Designing a nanobody against a response regulatory domain-containing protein

Our target was a response regulatory domain-containing protein from Mesangiospermae.

Target sequence: MAIAAEAKFHVLAVDDSVIDRKLIERLLETLPTKVNLGIDVTTVDSGSKALEFLGLHDERDEIEVNLVITDYCMPGMTGYDLLKKIKETSPLKDIPVVIMSSENVPSRISRCLEEGAEEFFLKPMQLSDVERLAPT

Starting nanobody sequence: QVQLQESGGGLVQAGGSLRLSCAASGSTSGIQYMGWYRQAPGKEREFVAGITRRGSTRYADSVKGRFTISRDNDTVYLQMNSLKPEDTAVYYCAAFLIGSGSRGGLYLYWGQGTQVTVSS

Co-folded model of the target and the binder:
Amino acid sequence: MAIAAEAKFHVLAVDDSVIDRKLIERLLETLPTKVNLGIDVTTVDSGSKALEFLGLHDERDEIEVNLVITDYCMPGMTGYDLLKKIKETSPLKDIPVVIMSSENVPSRISRCLEEGAEEFFLKPMQLSDVERLAPT
Amino acid sequence: QVQLQESGGGLVQAGGSLRLSCAASGSTSGIQYMGWYRQAPGKEREFVAGITRRGSTRYADSVKGRFTISRDNDTVYLQMNSLKPEDTAVYYCAAFLIGSGSRGGLYLYWGQGTQVTVSS
């Protein structure tokens, strides 16, 4: 039987950098080291490939993309362009999109949030495993 | 920040039922996934059931057909039927979320746990 971690939260990571894609994979796959949350990561190296992936898995597919994390600066289609495309496409517009960048540029941040990005993160991306031992 | 509070645990005879609740409070708008996990004494914490923001559910094989996870806004429930002594554990709620504001990033939050004891 499949492992108890079959409750998948599926992240689509979009980054033209091999190094950054591997960092995202490693971060997301190792964070719940003592409790397997079943976070599943698919990486693609362009916005066009991201849209292709999203188009192939959009309805009755067992793979439900729950979060898109995309680099801002990519050749051709930027993360901003990808964000707009996702938010304009009816089956996809409810998927949260996070934009990543190595630069803190306020106008880029504002533009992404105005177009519906869930958040804008500075690289490197971090994930925190916060255990609460008492009520607040 | 997000706070998770479990409730509904207790003592029940084998074959009985319990319903656990997990109320999320605080900055909950970024929650993408919530789940139930359990830990018996001397064992590692294990997955029980999970539910995504869009309502997709998953279950551990050991509870499939007996437990049902559901969500009403920021409260997640676990209906546990046909309980067995091996279901005895502390049950924890967890939330996976996208943090906003000054704490941008991805976060996994845990509750304090609620004890479930199933007697034979």

Every structure and binding outcome here was computed, with no experimental measurement behind it.

The first variant combined Tyr59Asp in CDR2 with Tyr109Val in CDR3, numbering sequentially along each chain. Tyr59 had no lasting contact, while Tyr109 rested on target Val130. This binder was predicted to outperform the starting design, and both substitutions were kept. Asp59 also lacked a steady partner and Val109 only grazed Val130, so the contacts did not explain the gain.

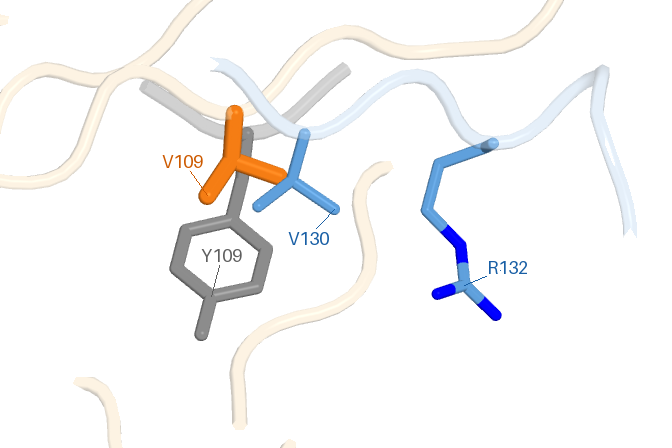
Tyr109Val, with the old side chain gray, the new one orange, and target Val130 and Arg132 blue. In every panel, a dashed line is a polar contact in that particular model; some don't hold up in repeat predictions, and the text doesn't count them.

Next came Tyr33Ile, Arg103Trp and Leu106Tyr. Tyr33, in CDR1, lay against target Lys8 and Phe9. In CDR3, Arg103 hydrogen-bonded to the target backbone from Leu122 to Pro124, and Leu106 nestled among target Phe121, Met125 and Leu127. The modelled interface was far less stable than that of the best design so far. No reliable pose emerged, perhaps because the larger rings crowded CDR3.

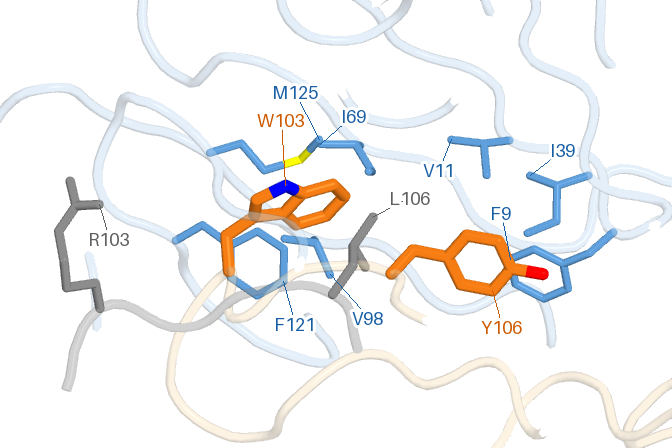
Leu106Tyr and Arg103Trp laid onto the earlier pose, with target Phe9, Phe121 and Met125.

Another variant carried Gln32Met, Thr52Asn and Val109Tyr. Gln32 leaned on target Phe9, Thr52 brushed target Glu64 and Asn66, and Val109 grazed target Val130. The complex was predicted to bind far less tightly. Met32 added target Pro96 and Tyr109 met target Leu133, but binder Leu106 lost its backbone hydrogen bonds to target Gln126 and Ser128. Losing that strand-like pairing probably outweighed the new packing.

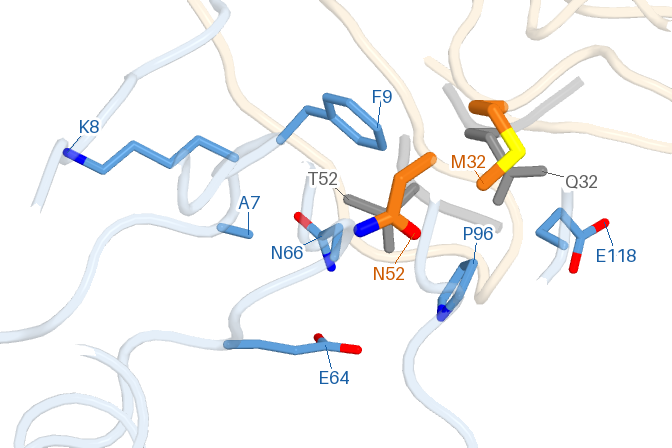
Gln32Met and Thr52Asn with target Phe9, Glu64, Asn66 and Pro96.

Then came Arg54Ile, Thr57Gln and Arg103Trp. Arg54 formed a salt bridge with target Glu64, Thr57 skimmed target Ala5 and Ala7, and Arg103 held the backbone around target Leu122. Predicted affinity was severely compromised. The binder could not be placed with confidence, possibly because two polar anchors had become hydrophobic at once.

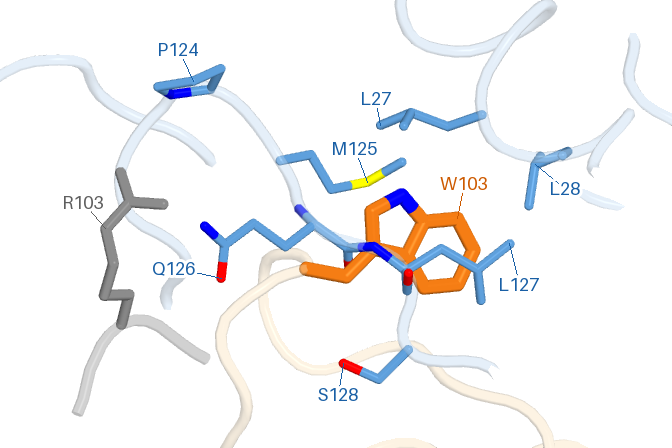
Arg103Trp laid onto the earlier pose, with target Pro124, Met125 and Gln126.

Ile98Tyr, Arg103Trp and Val109Leu all fell within CDR3. Ile98 sat against target Val98, Glu118, Glu119 and Phe121, with Arg103 at target Leu122 and Val109 near target Val130. Our model suggested that the set greatly hindered recognition, leaving no dependable pose. Arg103Trp was a recurring suspect, although it was never tried alone.

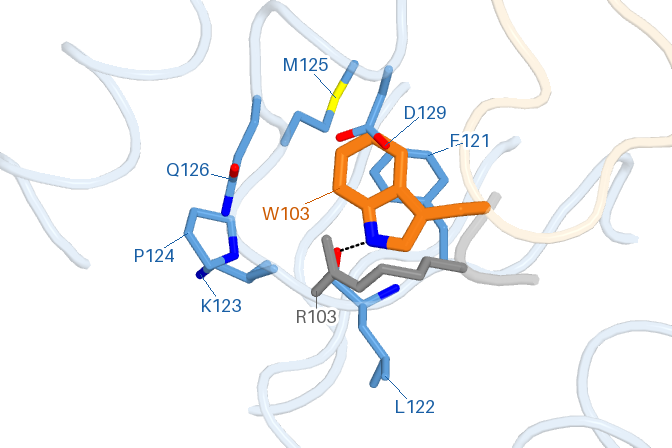
Arg103Trp with target Leu122, Lys123, Pro124 and Gln126.

The next variant joined Gln32Thr, Arg58Asp and Leu108Arg. Gln32 touched target Phe9, and Arg58 target Ala7 and Lys8. Leu108 pressed against target Leu37 and Asp129 while pairing its backbone with target Ser128 and Val130. These substitutions were expected to lower affinity sharply. No trustworthy pose remained, and a charge may have been hard to accommodate against hydrophobic Leu37.

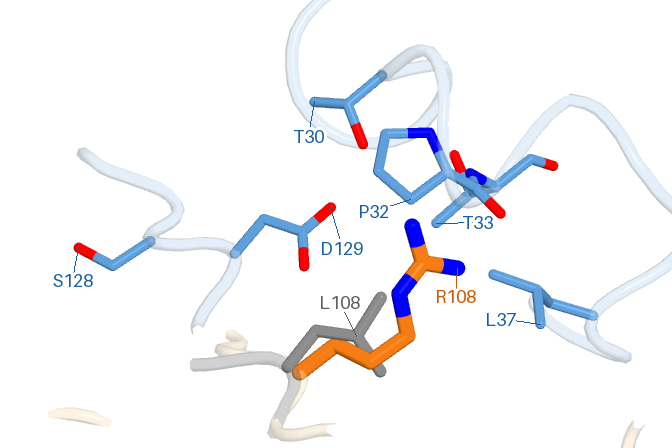
Leu108Arg laid onto the earlier pose, with target Leu37, Ser128 and Asp129.

Arg54Asn, Arg58Gly and Tyr107Trp followed. Arg54 bridged to target Glu64, Arg58 lay near the like charge of target Lys8, and Tyr107 rested on target Ser128. This binder was predicted to outperform the best design so far, and took its place. Asn54 held Glu64 through a hydrogen bond, Gly58 only brushed Lys8, and Trp107 reached target Val130 as well. Less repulsion and a broader ring may have helped, even as binder Arg103 lost some hydrogen bonds.

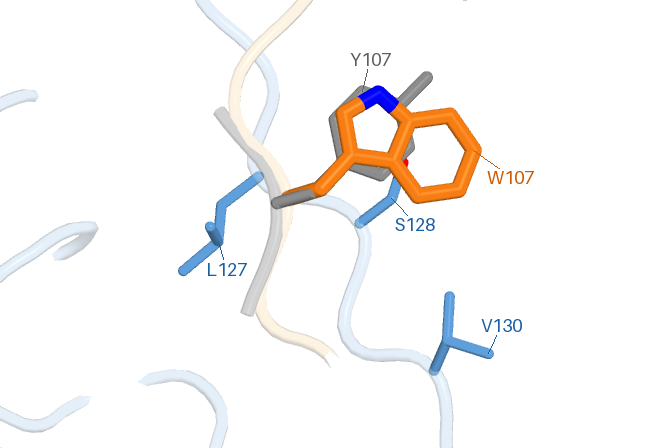
Tyr107Trp with target Leu127, Ser128 and Val130.

Onto that design went Thr57Pro, Phe96Tyr and Leu108Asp. Thr57 grazed target Lys8, Phe96 in CDR3 sat among target Phe9, Leu28, Ile39 and Leu67, and Leu108 met target Leu37 and Asp129. The computed interface was far less stable, without a convincing pose. Plausibly, the hydroxyl suited the oily patch poorly, and the new aspartate repelled Asp129.

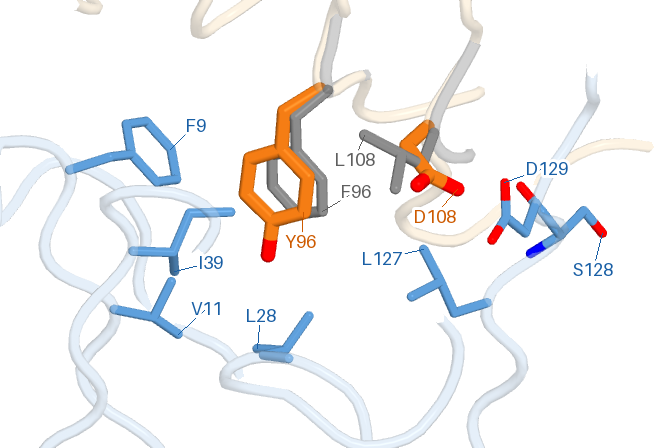
Leu108Asp and Phe96Tyr laid onto the earlier pose, with target Phe9, Leu28, Ile39 and Asp129.

Next were Gln32Met, Ile98Leu and Val109Asn. Gln32 touched target Phe9, Ile98 the patch around target Val98 and Phe121, and Val109, lightly, target Val130. The complex was predicted to bind more tightly, and all three were carried forward. Met32 added target Pro96, while Leu98 and Asn109 kept their predecessors' partners. Binder Arg45 gained a salt bridge to target Glu131, and binder Ser100 a hydrogen bond to target Glu119. The overall fit may have improved, but Met32 had also appeared in a much poorer variant.

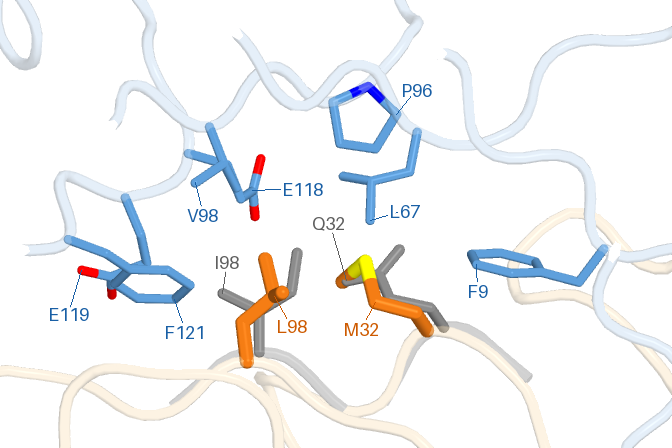
Ile98Leu and Gln32Met with target Phe9, Pro96, Val98 and Phe121.

Leu98Ile then came with Ser100Thr and Leu108Ser. Leu98 lay against target Val98 and Phe121, Ser100 bonded to target Glu119, and Leu108 held target Leu37 and Asp129. Predicted affinity was heavily compromised. The binder shifted, Thr100 lost the hydrogen bond, and Ser108 lacked the backbone pairing with target Ser128 and Val130. Since Ile98 kept the same partners, shrinking Leu108 seemed the likelier cause.

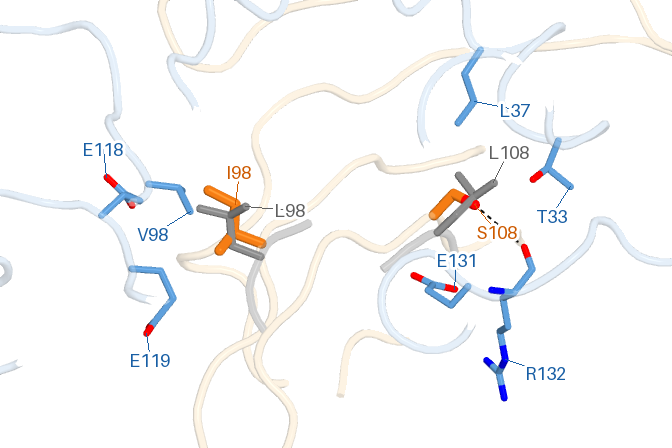
Leu98Ile and Leu108Ser with target Leu37, Val98, Glu119 and Glu131.

Another variant combined Gly50Leu, Phe96Tyr and Leu106Met. Gly50 had no steady partner, Phe96 touched target Phe9, Leu28 and Ile39, and Leu106 touched target Leu28, Met125 and Leu127. Our model suggested much poorer recognition and offered no reliable pose. Disturbing two hydrophobic anchors was a plausible reason, though added bulk at position 50 could also have mattered.

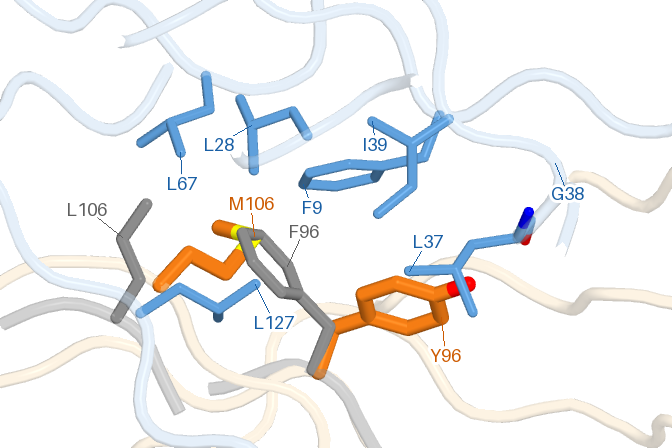
Leu106Met and Phe96Tyr laid onto the earlier pose, with target Phe9, Leu28, Ile39 and Leu127.

Met32Phe and Tyr33Trp changed neighbors in CDR1. Met32 contacted target Phe9 and Pro96, while Tyr33 lay on target Phe9 and Ile39 and hydrogen-bonded to the backbone of target Gly38. The pair was expected to lower affinity greatly. The binder's placement became uncertain, perhaps because there was too little room around Phe9.

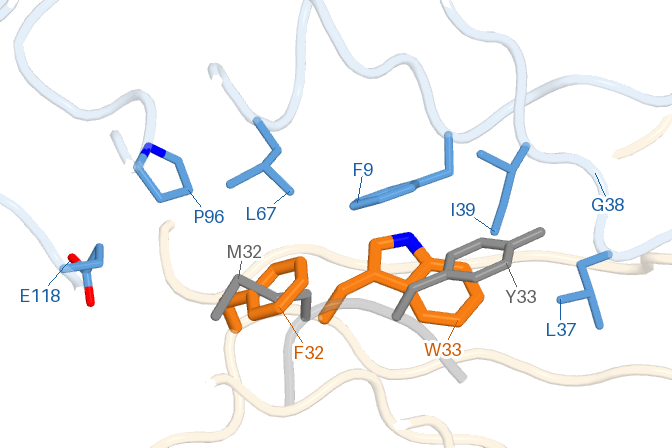
Tyr33Trp and Met32Phe with target Phe9, Gly38, Ile39 and Pro96.

Then came Phe96Ser, Gly99Pro and Asn109Phe. Phe96 covered target Phe9, Leu28 and Ile39, Gly99 skimmed target Glu119 and Phe121, and Asn109 grazed target Val130. This binder was predicted to fall far short of the best design so far, and no clear pose emerged. Serine probably left the hydrophobic patch unfilled, and proline may have distorted the loop.

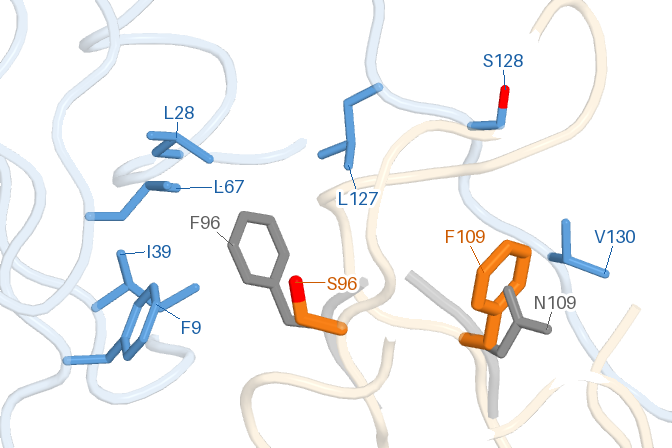
Phe96Ser and Asn109Phe laid onto the earlier pose, with target Phe9, Leu28, Ile39 and Val130.

Thr52Ala, Thr57Asp and Asn109Tyr followed. Thr52 brushed target Lys8, Phe9 and Asn66, Thr57 target Ala7, and Asn109 target Val130. The modelled interface was more stable, and this became the best design so far. Ala52 settled against Phe9 and Tyr109 against Val130, while Asp57 had no steady contact and binder Trp110 lost its backbone bond to Val130. Closer packing may have helped, although removing Tyr109 had also accompanied a gain.

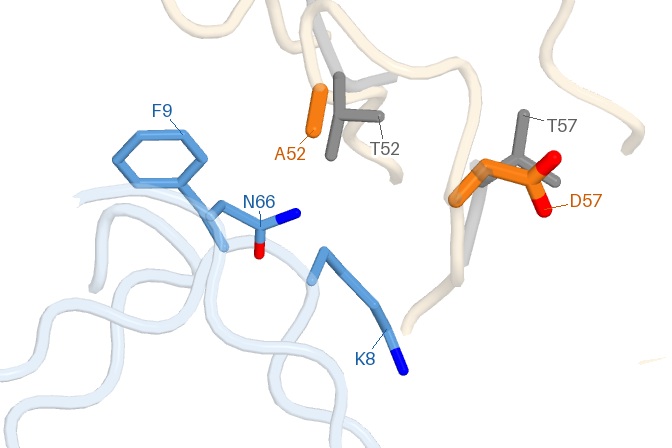
Thr52Ala and Thr57Asp with target Lys8, Phe9 and Asn66.

The next variant carried Tyr33Trp, Arg53Asn and Leu108His. Tyr33 hydrogen-bonded to the backbone of target Leu37 and Gly38, Arg53 formed a salt bridge with target Glu118, and Leu108 rested on target Leu37 and Asp129. Predicted affinity was badly compromised, with no dependable pose. Losing the hydroxyl, the charge or the aliphatic packing could each have contributed.

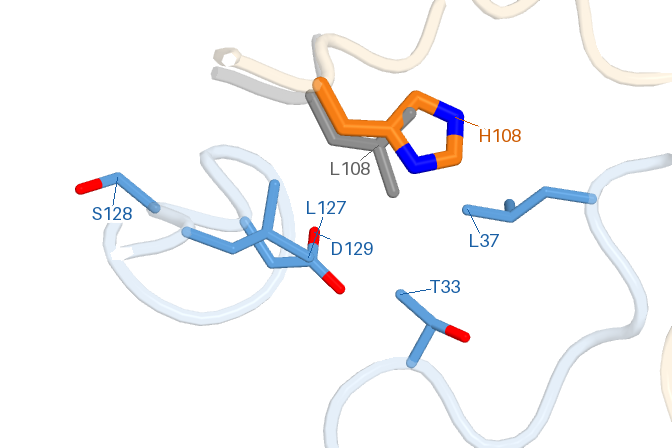
Leu108His laid onto the earlier pose, with target Leu37, Ser128 and Asp129.

Ser100Pro, Gly105Trp and Leu106His altered CDR3 again. Ser100 grazed target Glu119, and Gly105 target Phe121 and Gln126. Leu106 sat among target Leu28, Met125 and Leu127. Our model suggested that these substitutions strongly hindered recognition. The binder moved, and His106 merely brushed target Leu133, without leucine's backbone pairing. A polar ring was probably a poor match for that hydrophobic site, though the other substitutions could have reshaped the loop.

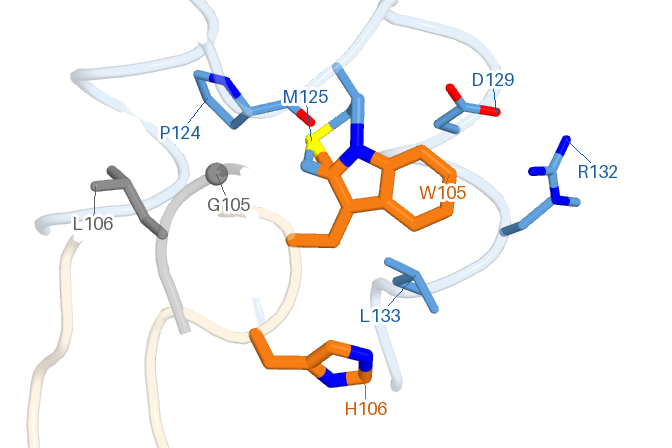
Leu106His and Gly105Trp, with the old binder laid onto the new pose, beside target Met125, Asp129 and Leu133.

The best design overall carried Gln32Met, Thr52Ala, Arg54Asn, Thr57Asp, Arg58Gly, Tyr59Asp, Ile98Leu and Tyr107Trp, with Tyr109 restored. It was predicted to bind far better than the starting nanobody, through a confidently modelled interface.

Its sequence was: QVQLQESGGGLVQAGGSLRLSCAASGSTSGIMYMGWYRQAPGKEREFVAGIARNGSDGDADSVKGRFTISRDNDTVYLQMNSLKPEDTAVYYCAAFLLGSGSRGGLWLYWGQGTQVTVSS

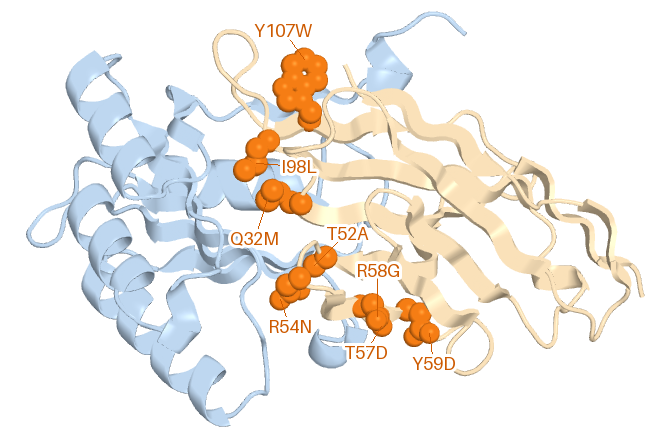
The whole final complex, with the target pale blue, the binder pale orange, and side chains that differ from the start as orange spheres.

So what did this target want? Substitutions always came in groups, so the lessons for single positions remain inferences. The predictions favored leucines at binder positions 106 and 108, their backbones paired with target Gln126, Ser128 and Val130, and a broad aromatic ring between them. They favored binder Phe96 against target Phe9, Leu28 and Ile39, an aliphatic residue at binder position 98, and binder Met32, Tyr33 and Ala52 around target Phe9. Around that core, they favored binder Arg45, Arg53 and Asn54 facing target glutamates, and no positive charge at position 58 beside target Lys8. Binder position 109 accepted several kinds of side chain.

The combinations to avoid, by these predictions, were those that replaced the binder's Tyr33, Phe96, Leu106 or Leu108, put tryptophan at position 103, or introduced proline into the binding loops.